# Fitting a minibinder to an RrF2 family regulator

This site on an RrF2 family transcriptional regulator from Eubacteriales poses a mixed chemical problem. Aromatic side chains lie among positive charges, beside a glycine-rich loop with exposed backbone. A binder must cover the oily surface while accommodating the polar groups around it.

Target sequence: MQLNAKTDYAIRIVIYLAGHRGVTSAQDLSKAVGIPKQYVFSIVNELRGAGIVASTRGVNGGFYLAKAPDKVTLWDIAEITETTMQIVHVDVDSCVSMTVMPEYRLVDGVYRALQHQLEAILKIASIAEILRCAGGNPCSGLLQESRAQ

Starting binder, 67 residues: GKSPPQKKFEKRFFALLKYVDELGKELENLFFDIYFDAMDPDGTEEEYDAAIDKAVRKIIEAQEKKQ

Every structure and effect here is a model's prediction, untested at the bench. Each mutant changes the template, meaning the best binder so far, and is compared with it.

## 1. F31->Y

The F31->Y variant should bind much less tightly than the template. Binder F31, in helix 2, only grazes target F41, yet tyrosine leaves no reliable pose. The added hydroxyl may suit its surroundings poorly, though so light a contact explains little.

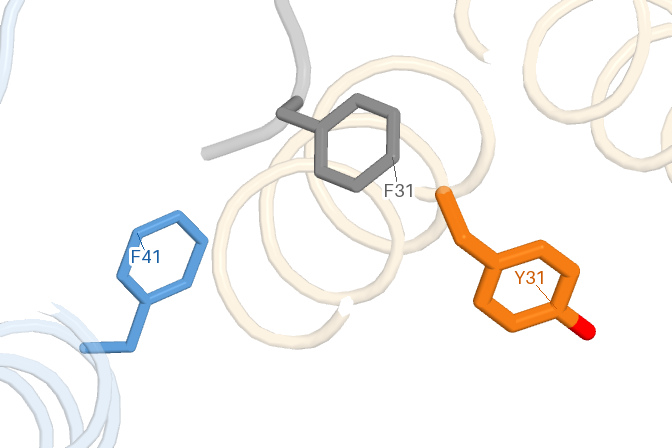
F31->Y beside target F41, overlaid on the earlier pose, with the old side chain gray, the new orange and the target blue. Throughout, dashed lines are the polar contacts of just the one model drawn; the text counts only contacts that most of the models share.

## 2. L17->H + E28->D

The short version for L17->H + E28->D: likely worse binding. In helix 1, L17 rests on target Q38 and F41, while E28 in helix 2 forms a salt bridge with target K37. The mutant's placement is uncertain. Added polarity or a shorter acid could be responsible.

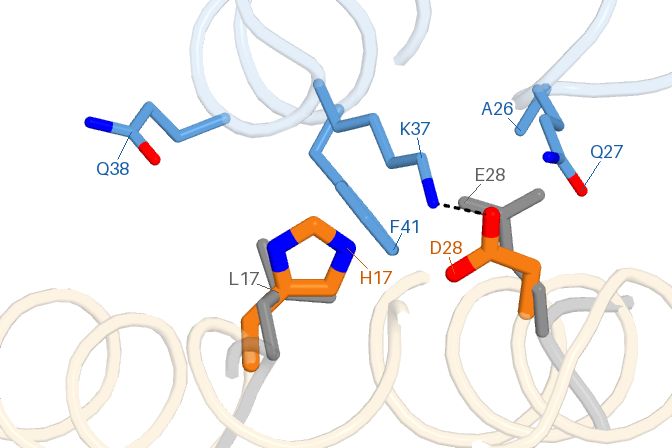
L17->H + E28->D near target Q27, K37, Q38 and F41.

## 3. G1->S + E26->P

For G1->S + E26->P, the predicted call is enhanced binding, and the pair enters the template. Position 1 makes no lasting contact either way, and proline lies against target V59 as glutamate did. Binder E28 gains a hydrogen bond to target A26's backbone, while binder F36 loses some contacts. Proline may steady the start of helix 2, but neither change is tested alone.

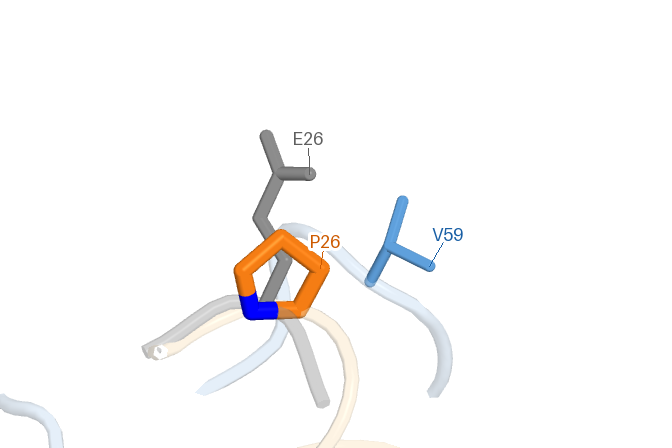
E26->P beside target V59.

## 4. F14->N + P26->F

Set against the template, F14->N + P26->F is a far weaker predicted binder. F14 in helix 1 covers target Q38 and F41, and P26 meets target V59. No dependable pose remains, perhaps because asparagine cannot replace the ring's nonpolar surface, or because proline's rigidity is gone.

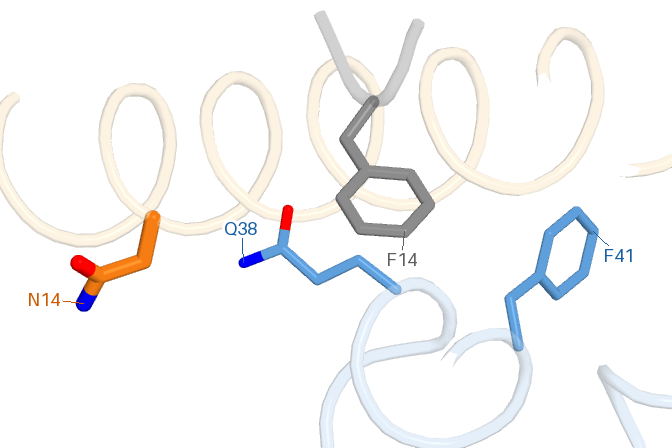
F14->N near target Q38 and F41, overlaid on the earlier pose.

## 5. F14->E + P26->L

F14->E + P26->L should bind far more weakly. The same contacts are at stake, and again the binder cannot be placed reliably. A charge is a poor substitute for a ring against target F41, although the loss of proline again clouds the cause.

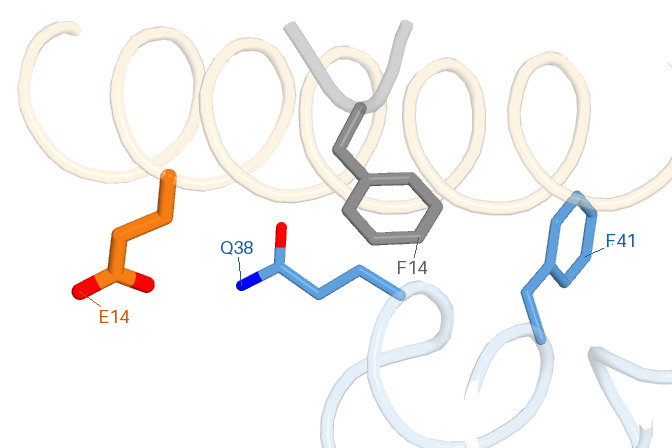
F14->E near target Q38 and F41, overlaid on the earlier pose.

## 6. A15->G

In short, A15->G likely makes no difference to binding. Neither residue at this helix 1 position keeps contact with the target. Glycine usually destabilizes helices, but seems tolerated here. The template keeps alanine.

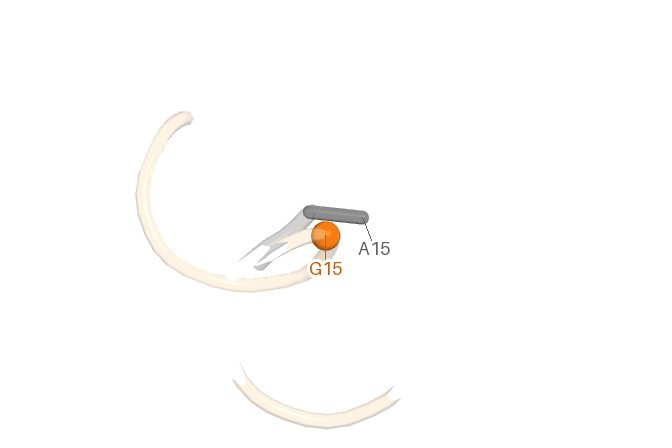
A15->G, with no target residue close enough to draw.

## 7. N29->W

The prediction for N29->W is essentially unchanged binding. N29, in helix 2, hydrogen-bonds to the backbone of target V59 and G61. Tryptophan instead lies against target G58 and V59, and some neighboring contacts fade. Its broad surface may offset the lost bonds. The template keeps asparagine.

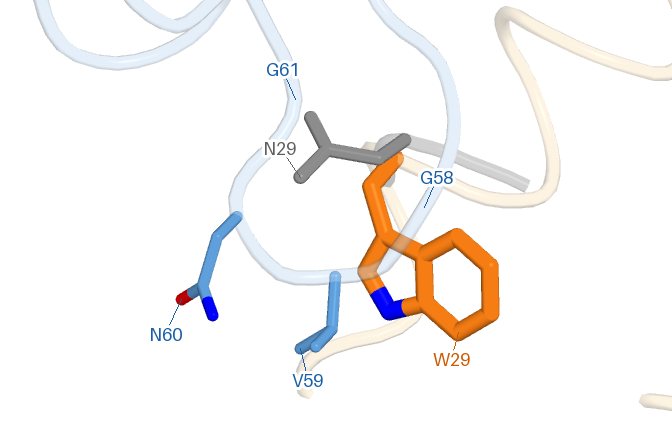
N29->W beside the target loop from G58 to G61.

## 8. E28->G

E28->G is predicted to be about the template's equal. Glutamate bonds to the backbone of target A26 and Q27 and pairs with target K37, whereas glycine merely brushes target F41. Polar bonds may barely repay the cost of shedding water, so these could be worth less than they look. The template keeps glutamate.

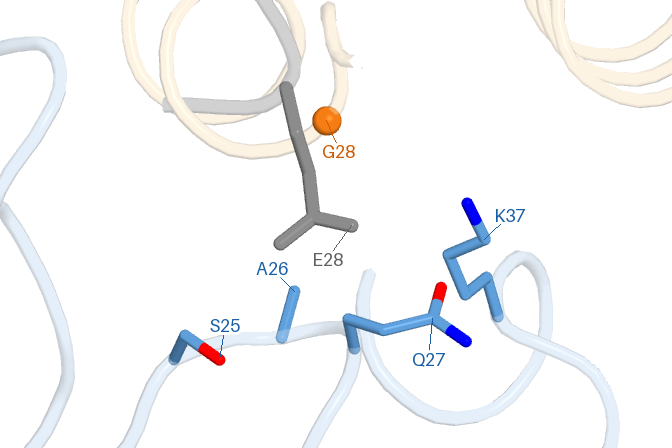
E28->G near target A26, Q27 and K37.

## 9. D21->V + P26->E

D21->V + P26->E should bind much less tightly. Valine cannot form the salt bridge that D21 in helix 1 makes with target K37, and no trustworthy pose emerges. The starting binder docks well with E26, which casts suspicion on valine without isolating it.

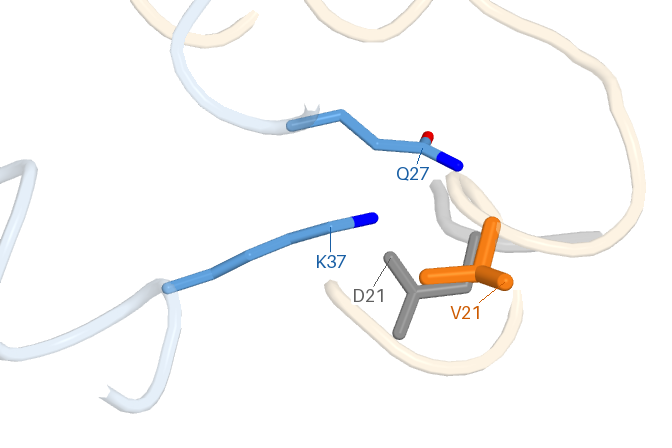
D21->V near target Q27 and K37.

## 10. F32->V

The short version for F32->V: likely much better binding, so it joins the template. F32, in helix 2, presses on target F41, V44 and F63. Valine keeps F41 and F63, while binder F36 now reaches target V44 and F63 and makes a backbone hydrogen bond with target R48. The smaller side chain probably relieves crowding, letting the neighboring ring settle in.

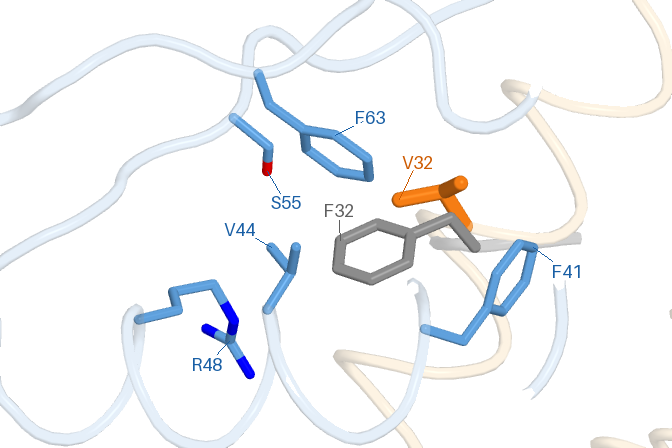
F32->V among target F41, V44, R48, S55 and F63.

## 11. Q6->R

For Q6->R, the predicted call is reduced binding. Q6 in helix 1 has no stable target contact, and arginine only skims target S42. Nearby contacts shift, and binder K2 loses its hydrogen bond to S42. Extra positive charge may suit this basic site poorly, but the contacts give no clear cause.

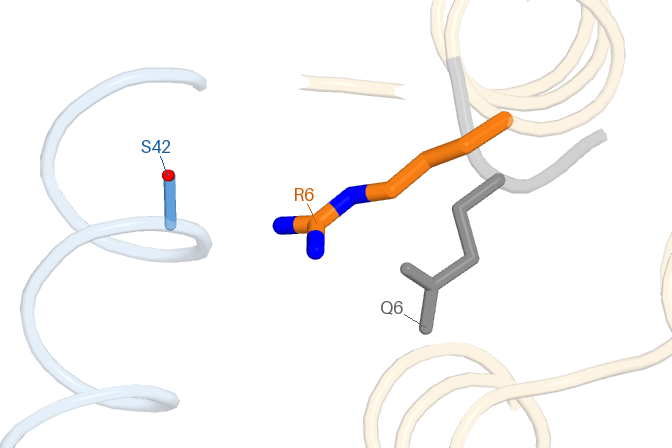
Q6->R beside target S42.

## 12. E10->Q + D21->E

Against the template, E10->Q + D21->E is a much weaker predicted binder. E10 in helix 1 hardly reaches target S42, while D21 pairs with target K37. Both changes look conservative, yet the pose becomes uncertain. The salt bridge's geometry or the lost charge at position 10 may matter.

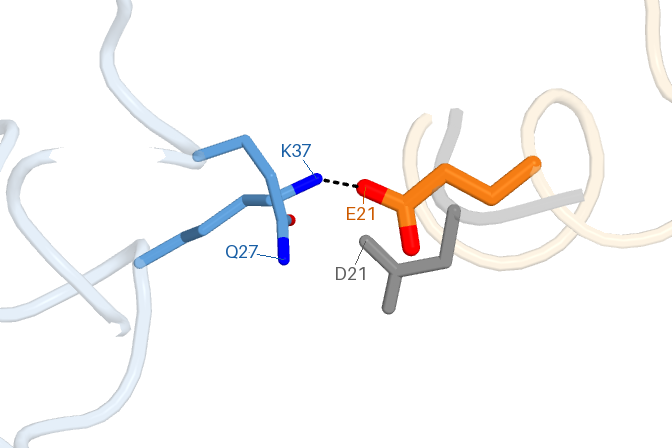
D21->E near target Q27 and K37.

## 13. P41->G

P41->G should bind more tightly, and it is carried forward. Neither residue at this binder loop position holds a target contact. However, binder D40 gains a salt bridge with target R48, and binder M39 meets target N45. Binder L17 shifts from target F41 toward K37, and the hydrogen bonds from binder K2 and F36 disappear. A more flexible loop plausibly lets the end of helix 2 approach the target.

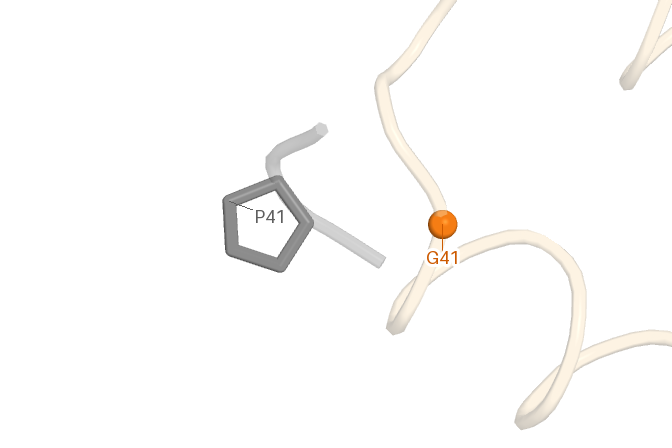
P41->G, with the old binder overlaid on the new pose and no target residue close enough to draw.

## 14. E28->W

In brief, E28->W likely binds far worse. Tryptophan still contacts target A26, Q27 and K37 and adds F41, but loses the hydrogen bonds and salt bridge. Since glycine is tolerated in an earlier template, the likelier problem is bulk wedged against polar groups.

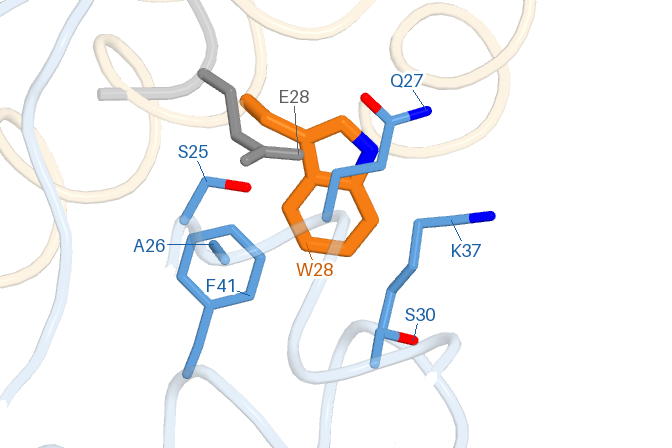
E28->W among target A26, Q27, K37 and F41.

## 15. F13->K + E28->D

The prediction for F13->K + E28->D is sharply reduced binding. F13 in helix 1 sits against target F41, and E28 bridges to target K37. The mutant has no settled pose. Lysine replaces aromatic cover with charge, but aspartate also appears in mutant 2 and may contribute.

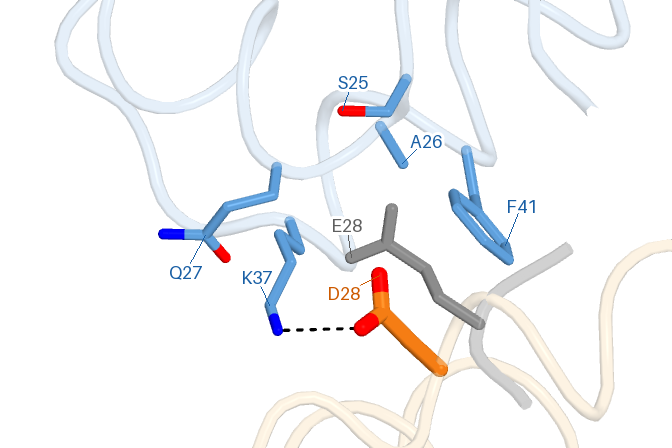
E28->D near target A26, Q27, K37 and F41.

## 16. E28->Y + N29->S

Beside the template, E28->Y + N29->S is a far weaker predicted binder. Tyrosine lies against target A26, Q27 and K37 without glutamate's polar bonds. Serine keeps the hydrogen bond to target V59 but misses G61, and binder K25 loses its salt bridge with target D28. Crowding at position 28 would fit mutant 14, though serine may add to the cost.

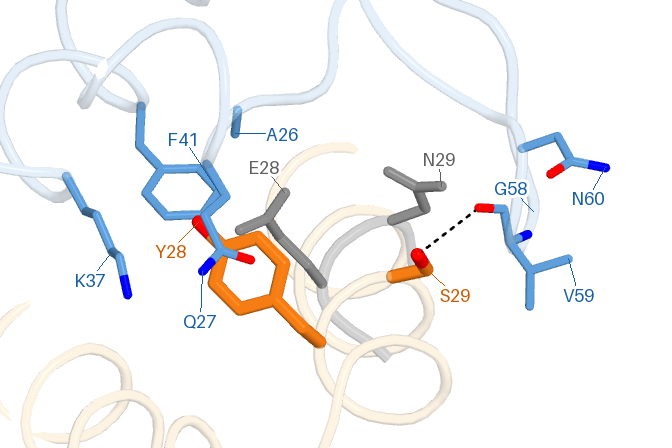
E28->Y + N29->S near target Q27, K37, G58 and V59.

## 17. F14->Y + N29->R

F14->Y + N29->R should bind much more weakly. Tyrosine keeps contact with target Q38 but loses F41, while arginine holds target V59 but loses G61. Position 29 accepts tryptophan earlier without either backbone bond, so the lost ring contact or the added positive charge seems more suspect.

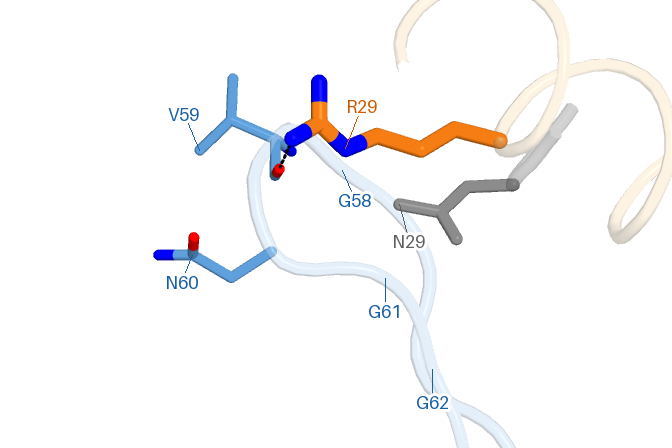
N29->R beside the target loop from G58 to G62.

## 18. Y35->M + F36->E

The short version for Y35->M + F36->E: likely far worse binding. In helix 2, methionine retains target F41 but gives up tyrosine's contacts with target S42 and N45. Glutamate gains a salt bridge with target R48 and a hydrogen bond to S55, but abandons the ring's packing against target V44, N45 and F63. The new polar bonds apparently cannot replace the surface the two rings cover.

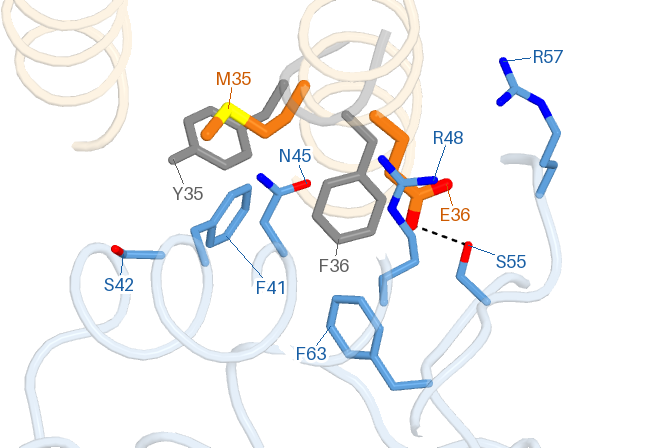
Y35->M + F36->E among target F41, N45, R48, S55 and F63.

## 19. D40->Y

For D40->Y, the predicted call is reduced binding. At the end of helix 2, aspartate pairs with target R48. Tyrosine leans on that arginine and hydrogen-bonds to target G49's backbone, which seems a poor exchange for the complementary charge.

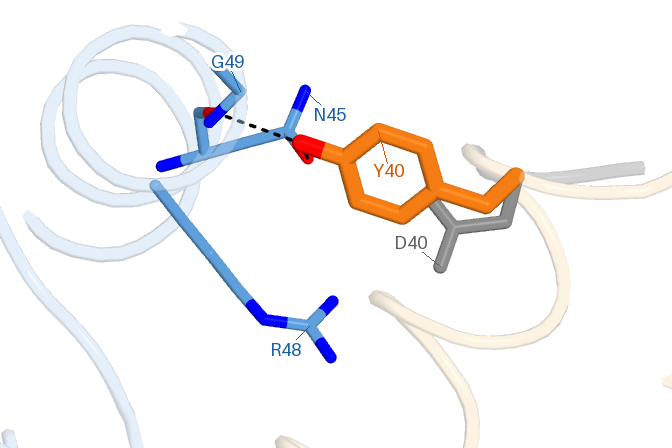
D40->Y near target N45, R48 and G49.

## What this target wants

The best design is mutant 13, which carries G1->S + E26->P + F32->V + P41->G. It has a confidently modelled interface and is predicted to bind far better than the starting binder.

Final sequence: SKSPPQKKFEKRFFALLKYVDELGKPLENLFVDIYFDAMDGDGTEEEYDAAIDKAVRKIIEAQEKKQ

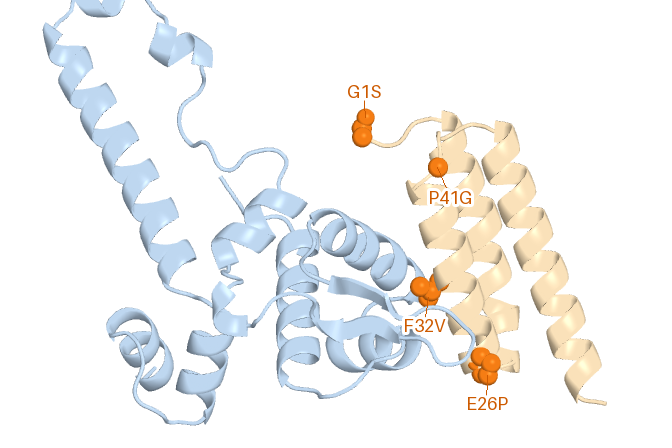
The final complex, with the target pale blue, the binder pale orange and side chains that differ from the start as orange spheres.

The predictions favor nonpolar cover around target F41, supplied by binder F13, F14, F31 and Y35, with L17 alongside. They also favor a compact valine at binder position 32, leaving F36 room against target V44 and F63. Among these positions, only 31 and 32 are changed alone, so the others are less certain.

Around that core, the favored binder has acids: D21 facing target K37, D40 facing target R48, and the untested D37 facing target R57. Binder P26, N29, L30 and D33 line the target's glycine-rich loop, and a flexible glycine suits binder position 41. Position 28 accepts glutamate or glycine, and position 29 asparagine or tryptophan.

The predictions argue against large rings at binder positions 28 and 32, tyrosine at 31 or 40, arginine at 6 and, more tentatively, trading the core aromatics for polar residues.